Biochemist: The site on this Streptomyces DUF397 domain-containing protein is largely loop, rich in proline, serine and glycine. How does a small helical binder hold something with so few large side chains to grasp?

The target is: MTTPTPWQKSSFSGGGEGNNCVELAPAPGNAIRLRESDTPTEELTLDTALLNHLLDAVKEDRAPERVTVTFAPDGDLVHLREPSAPDTVVTTTRKKWDAFVLGVRAGEFDHFTRDAQALSGGSSH

The starting binder is: SPERLLRQHRENFIDNLKEELGMSDREARRAGDEVMREFRREFPDVEKATPAQFWHFFTEAQMRYAARQ

Predicted starting complex, target first:
């Protein structure tokens, strides 16, 4: 809390003037904050299990089970919701969502859920 | 690729210094160059560095710059 938040963006977001994207950062208690940099006051807070489910669903090209992703029918907006915080909506665009998907599939955010990797490494004895 | 991800962490570091600490673009880029030199000294083979190691290294660097404010 005493230091600036280390936000991480997908490497597929591209450069240029449009620096806005879906980004992740750690929070206290092994939580992960998720926001769209255009609307930085609207954040989801995910625990590692919930983030794991989101990342796995994205890697499998399936709708996430515990994070609701809604694609607006009349535009390019994408809305992300988490059921335990129904008043909070993170809004991005299909283009920015697609860049996030590419970063997830490339494994760029896996380090946020390294507890799952540690469990797999400890199973041999 | 590891080099692509490393460049993204450098860009994120620069952006965070500007947004969170109010540094000018020139100052933030100089800090980014110095931290990249430090990273490459610590990890001379970038192919062997993991995404977690990239993230932790740049996060600690950000904390050091914040402490000087």
């Amino acid at each position: 809390m005493t230091t600036p938040t280390p936000w991480q963006k997908s490497s597929f977001s591209g450069g240029g003037e449009g620096n806005n994207c879906v980004e992740l950062a750690p929070a206290p208690g092994n939580a992960i904050r998720l926001r769209e940099s255009d609307t930085p006051t609207e954040e989801l807070t995910l625990d590692t299990a919930l983030l794991n489910h989101l990342l796995d669903a994205v890697k499998e090209d399936r709708a996430p089970e515990r994070v609701t992703v809604t694609f607006a029918p009349d535009g390019d907006l994408v809305h992300l919701r988490e059921p335990s915080a129904p008043d909070t909506v993170v809004t991005t665009t299909r283009k920015k969502w697609d860049a996030f998907v590419l970063g997830v599939r490339a494994g760029e955010f896996d380090h946020f859920t390294r507890d799952a990797q540690a469990l797999s490494g400890g199973s041999s004895h | 690729s590891p080099e692509r991800l490393l460049r993204q962490h450098r860009e994120n570091f620069i952006d965070n210094l500007k947004e969170e600490l109010g540094m000018s673009d020139r100052e933030a880029r100089r800090a980014g160059d110095e931290v990249m030199r430090e990273f490459r000294r610590e990890f001379p083979d970038v192919e062997k560095a993991t995404p977690a190691q990239f993230w932790h290294f740049f996060t600690e660097a950000q904390m050091r710059y914040a402490a000087r404010q």

Structural biologist: Every structure here is a prediction, and every verdict on binding is computed from those structures, not measured. The binder presents its first and third helices to the site.

Biochemist: Take binder substitutions N16Y/E20N/P51Q. E20 rests on target P4, N16 grazes target T5, P6 and W7, and P51 grazes target H111. What would you expect them to do to binding?

Structural biologist: Probably weaken it. No reliable pose emerges, so the cause is unclear, and the starting design remains our baseline.

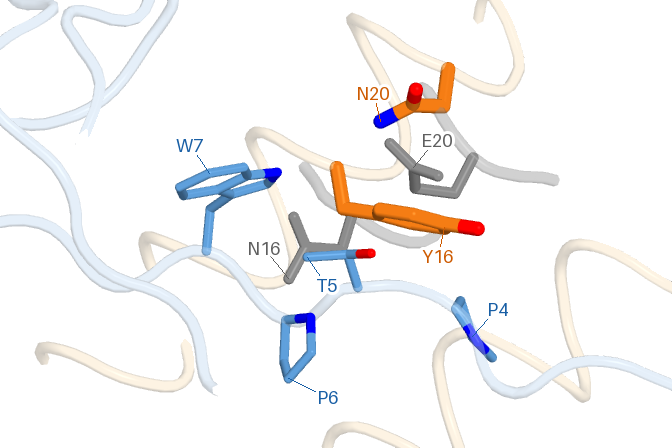
N16Y and E20N beside target P4, T5, P6 and W7, with old side chains gray, new ones orange and target residues blue. The close-ups each come from a single predicted structure, whose polar contacts are dashed; a bond that most other predictions lack is treated as absent in the text.

Biochemist: Could F43Y/M63Q cost the binder some grip? Loop residue F43 has no lasting target contact, and M63 lies against target T3.

Structural biologist: No, the predicted grip stays about as before. Y43 makes no steady contact and Q63 only brushes T3, so that methionine contact seems dispensable. Neither is kept.

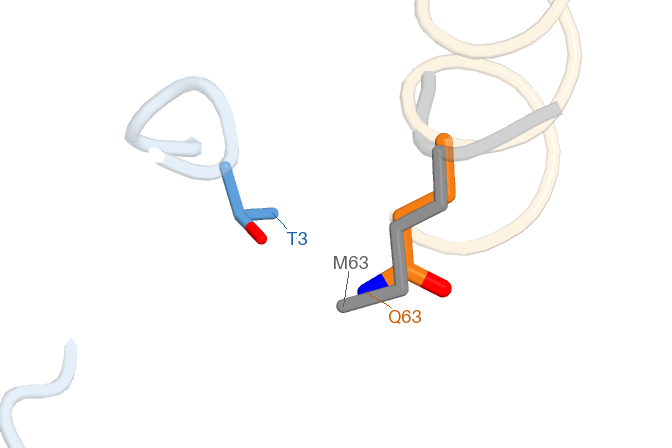
M63Q beside target T3.

Biochemist: E20S shortens the side chain resting on target P4. Does the binder attach better?

Structural biologist: Yes, it is predicted to attach better. S20 still meets P4. Binder N16 now lies against target P6 and W7, and binder L5 against target S11, although binder L21 and Q62 lose contacts with P4. The smaller residue may let the first helix settle closer along the loop. This becomes the baseline.

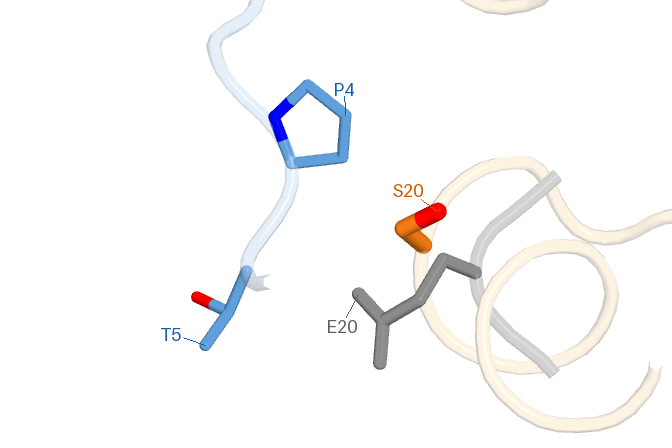
E20S beside target P4 and T5.

Biochemist: What do you expect from R4I/A66Q? R4 lies over target S11 and F12, and A66 against target P4.

Structural biologist: Probably much weaker binding, with no dependable pose. Isoleucine may lack arginine's reach, or glutamine may crowd the proline; this design cannot separate the two.

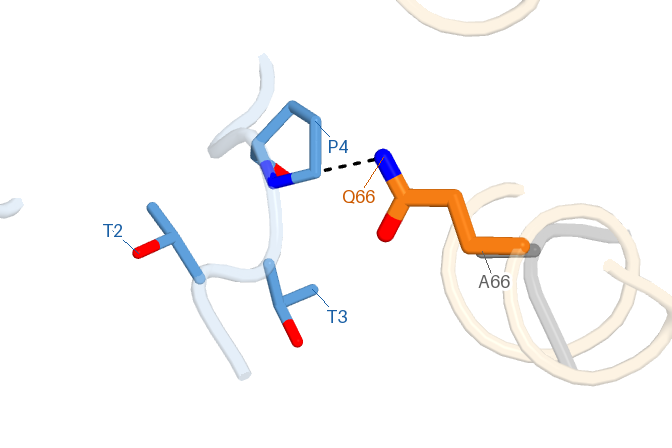
A66Q beside target T2, T3 and P4.

Biochemist: Could E3R/E11R/H56N loosen the grip? E11 grazes target N19, while E3 and H56 have no regular partner.

Structural biologist: Yes, the modelled grip loosens. R11 only skims target G18, the other two still make no steady contact, and binder N16 loses target W7. The responsible substitution is unclear.

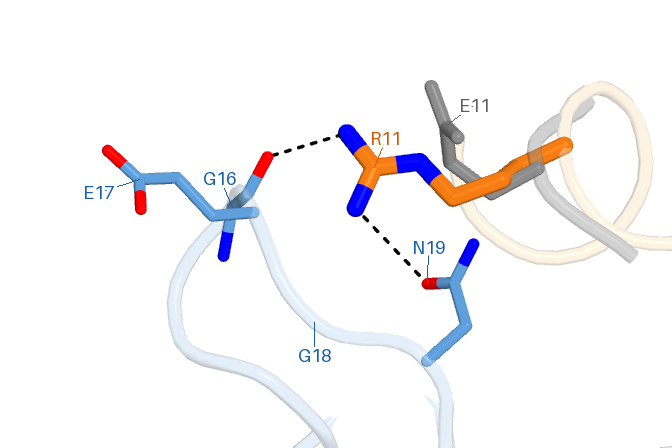
E11R beside target G16, E17, G18 and N19.

Biochemist: A49 sits in a binder loop, without steady target contact. Is attachment better after A49V?

Structural biologist: No, it is predicted to attach less well. Valine finds no partner either, so the contacts offer no explanation.

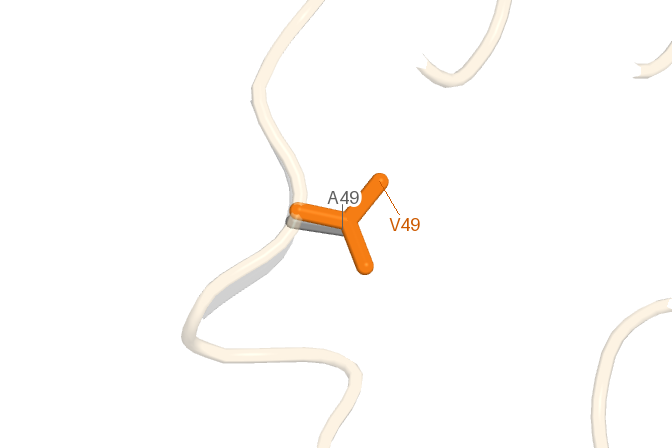
A49V, with no target residue close enough to draw.

Biochemist: What should E11R/D15K do? E11 grazes target N19, and D15 forms a salt bridge with target K9.

Structural biologist: Probably weaken binding greatly; no convincing pose is found. Putting lysine in place of K9's acidic partner, with an arginine one turn away, plausibly turns attraction into repulsion.

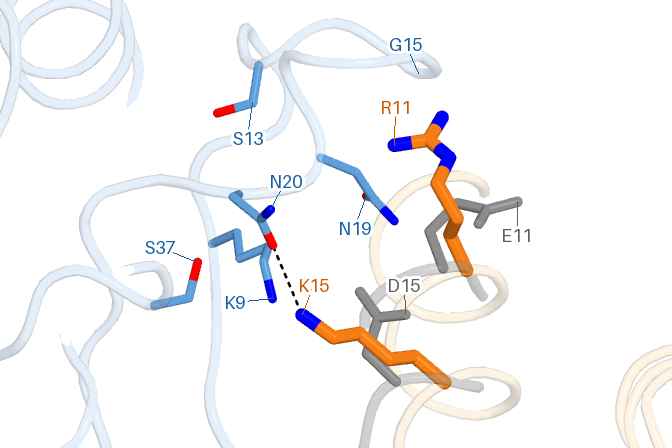
D15K and E11R beside target K9, S13, G15, N19, N20 and S37.

Biochemist: Could N12D/M63Q cost some grip? N12 lightly contacts target W7, Q8 and K9, and in this baseline M63 rests on target P4 and P6.

Structural biologist: No, the predicted grip tightens greatly. D12 lies against target Q8, hydrogen-bonds to the backbone of K9 and forms a salt bridge with its side chain. Q63 just brushes target T3. Aspartate keeps asparagine's shape while adding a charge complementary to lysine, so it is the likelier contributor, though it is not tested alone. Both enter the baseline.

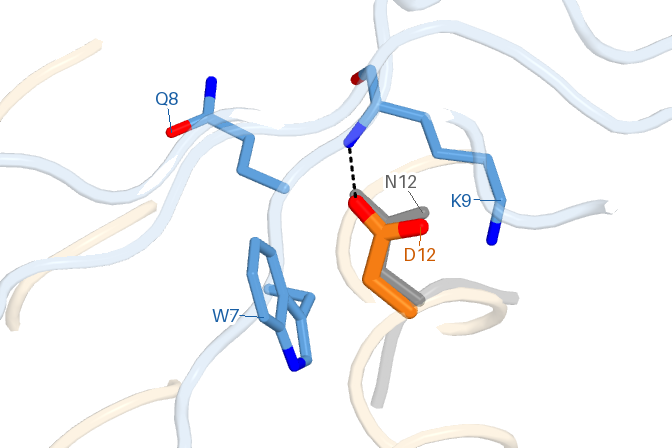
N12D beside target W7, Q8 and K9.

Biochemist: Does the binder attach better with R4S/E19D? R4 contacts target S11, and E19 now has a salt bridge to target R35.

Structural biologist: No, far less well in the prediction. S4 hardly reaches S11, D19 loses the bridge, and binder N16 loses target W7, though binder Q62 regains a hydrogen bond to target P4's backbone. Both replacements may be too short, even with the charge at 19 preserved.

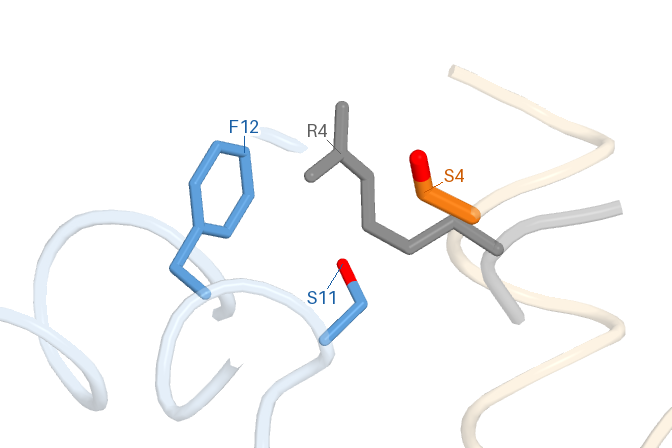
R4S beside target S11 and F12.

Biochemist: What would you expect of D12Y/S20D/A67Y? D12 holds target Q8 and K9, S20 meets target P4, and A67 has no steady partner.

Structural biologist: Probably far weaker binding. The binder adopts a different pose, with Y12 against target F12, A99 and L102, D20 grazing target G14 and G15, and Y67 still unpartnered. Losing the charge pair with K9 may help dislodge it.

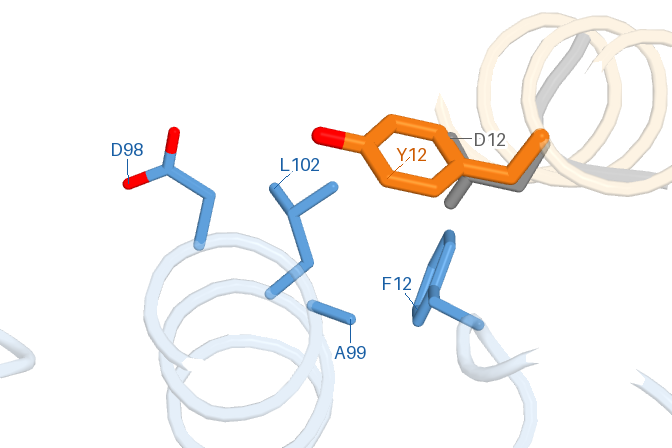
D12Y, with the old binder laid onto the new pose, beside target F12, D98, A99 and L102.

Biochemist: Could T59S/A67G loosen the hold? T59 sits on target P6, and A67 has no lasting contact.

Structural biologist: No, the computed hold is about the same. S59 still sits on P6, suggesting threonine's methyl group adds little, and G67 engages nothing. The baseline stays.

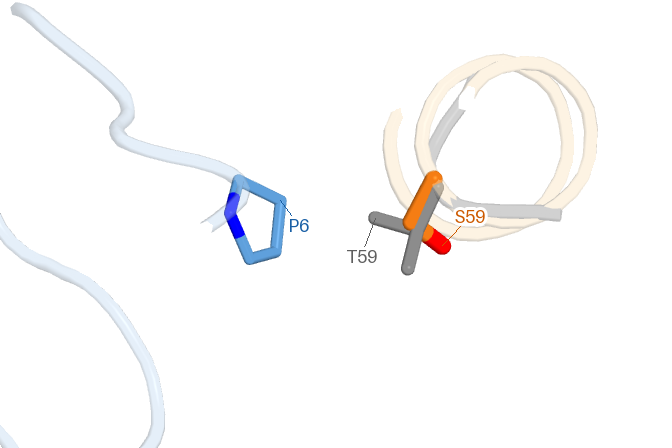
T59S beside target P6.

Biochemist: Is attachment better after D12N/N16F/A66F? D12 pairs with target K9, N16 contacts target P6 and W7 and hydrogen-bonds to W7's backbone, and A66 meets target P4.

Structural biologist: No, predicted attachment is much poorer, and the pose shifts. N12 only grazes W7, F16 moves onto P4, and F66 covers target T2, T3 and P4. Binder P51 and A52 gain contacts with target E108 and H111, but the bridge to target R35 goes. Added nonpolar contact apparently fails to replace the lost polar pairings.

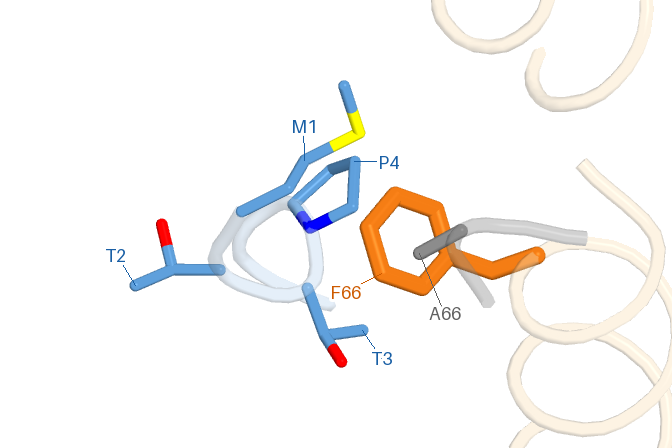
A66F beside target M1, T2, T3 and P4.

Biochemist: What might E11R/A49V/Q63R do to binding? E11 and A49 lack steady contacts in this baseline, and Q63 brushes target T3.

Structural biologist: Probably strengthen it. R11 lies against target N19, and binder Q8 gains a hydrogen bond to target S13; V49 and R63 have no steady partners. All three are carried forward. A49V alone and both earlier designs containing E11R fare worse, so context seems to matter and no single substitution earns the credit.

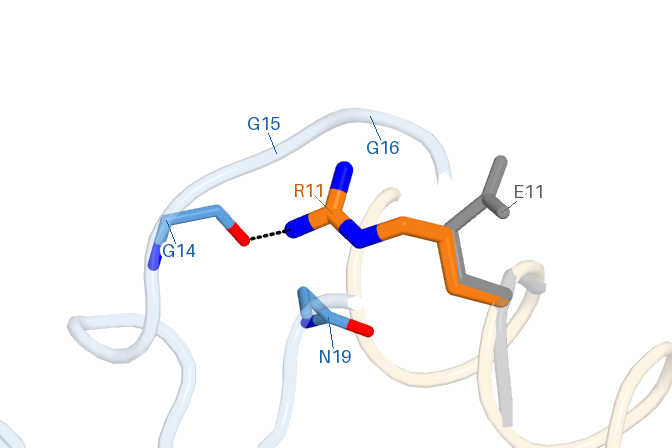
E11R beside target G14, G15, G16 and N19.

Biochemist: Could D12N/D15I/A66S cost grip? Both aspartates form salt bridges with target K9, and A66 rests on target P4.

Structural biologist: Yes, the predicted grip loosens sharply. N12 hydrogen-bonds to K9 and target W7's backbone, I15 lies against target N19, and S66 scarcely meets P4. Binder Q8 also loses target S10 and S13. With both bridges gone, neutral hydrogen bonds appear a poor replacement for charge.

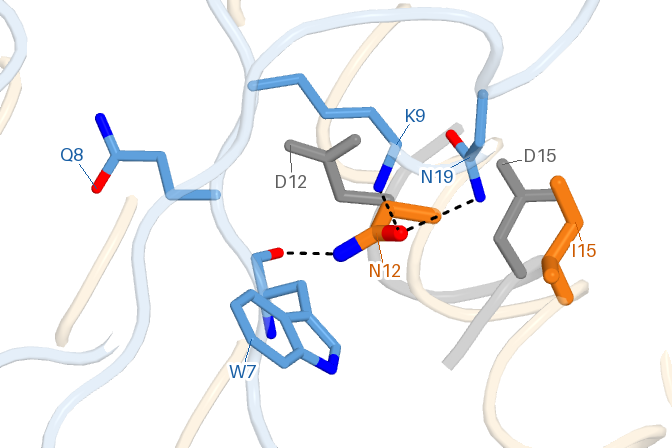
D12N and D15I beside target W7, Q8, K9 and N19.

Biochemist: Does H9E/L21N/Q62M make it attach better? H9 lies against target Q8, and L21 has no steady contact. Q62 contacts target P4 and P6 and hydrogen-bonds to the backbone of P4 and T5.

Structural biologist: No, it is predicted to attach far less well, with no trustworthy pose. Methionine cannot reproduce the amide's hydrogen bonds, a plausible cause, though the other substitutions may contribute.

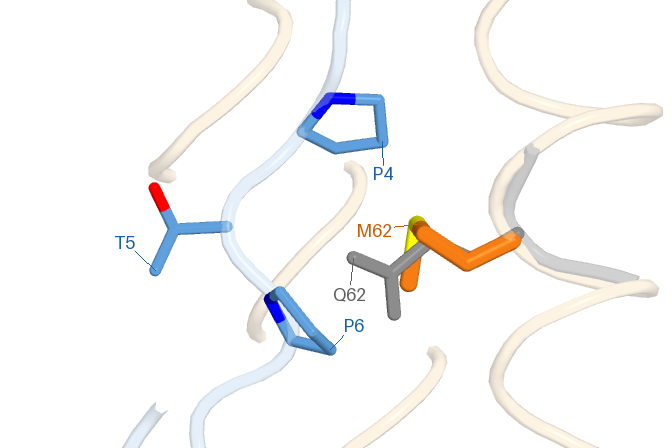
Q62M, with the variant laid onto the earlier design's pose, beside target P4, T5 and P6.

Biochemist: What do you expect from W55V? W55 contacts target Q8, P26, H111 and F112.

Structural biologist: Probably much weaker binding, and the pose becomes uncertain. This substitution stands alone, so the loss traces to position 55. Valine is presumably too small to span the surface that the indole covers.

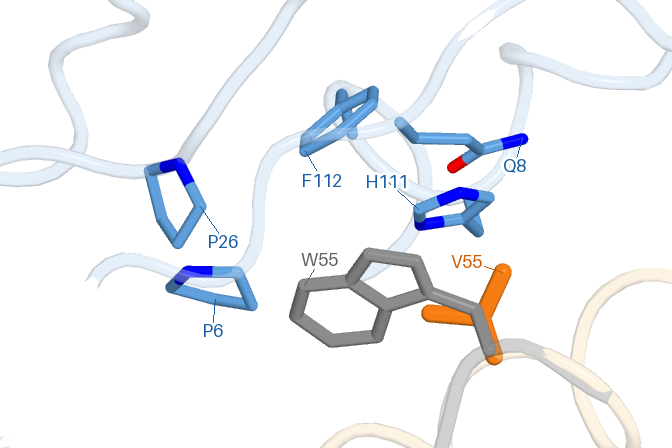
W55V, with the variant laid onto the earlier design's pose, beside target P6, Q8, P26, H111 and F112.

Biochemist: Could E19K cost some grip? E19 has the salt bridge with target R35.

Structural biologist: Yes, the modelled grip loosens greatly. K19 finds a salt bridge with target E23 but sits near target K9 and R35, whose repulsion probably outweighs that gain.

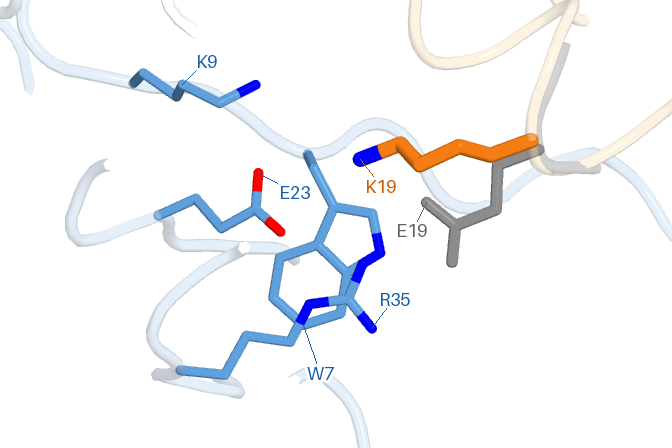
E19K beside target W7, K9, E23 and R35.

Biochemist: Which design comes out best overall?

Structural biologist: The one carrying E11R/N12D/E20S/A49V/M63R relative to the start. It is predicted to bind far better than the starting design, with a confidently modelled interface.

Its sequence is: SPERLLRQHRRDFIDNLKESLGMSDREARRAGDEVMREFRREFPDVEKVTPAQFWHFFTEAQRRYAARQ

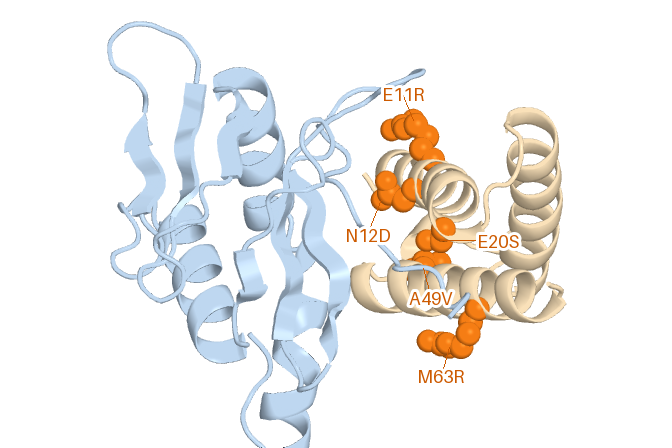
The whole final complex, with the target pale blue, the binder pale orange and side chains that differ from the start as orange spheres.

Biochemist: So what does this target want from a binder?

Structural biologist: The predictions favor an acidic face on the first helix: D12 and D15 around target K9, and E19, with glutamate's reach, at target R35. They favor a large aromatic, W55, against target P26, H111 and F112, and a small residue, S20, beside target P4. The best design also uses the amides of binder N16 and Q62 to hydrogen-bond to the target loop's backbone, and keeps R4 over target S11 and F12 and A66 at P4, though none of these is tested alone.

Avoid positive charge at binder 15 or 19, loss of the acid at 12, and shrinking 55. Designs with bulkier residues at 16 or 66 also fare poorly, always alongside other substitutions. Binder 59 and 63 appear more forgiving.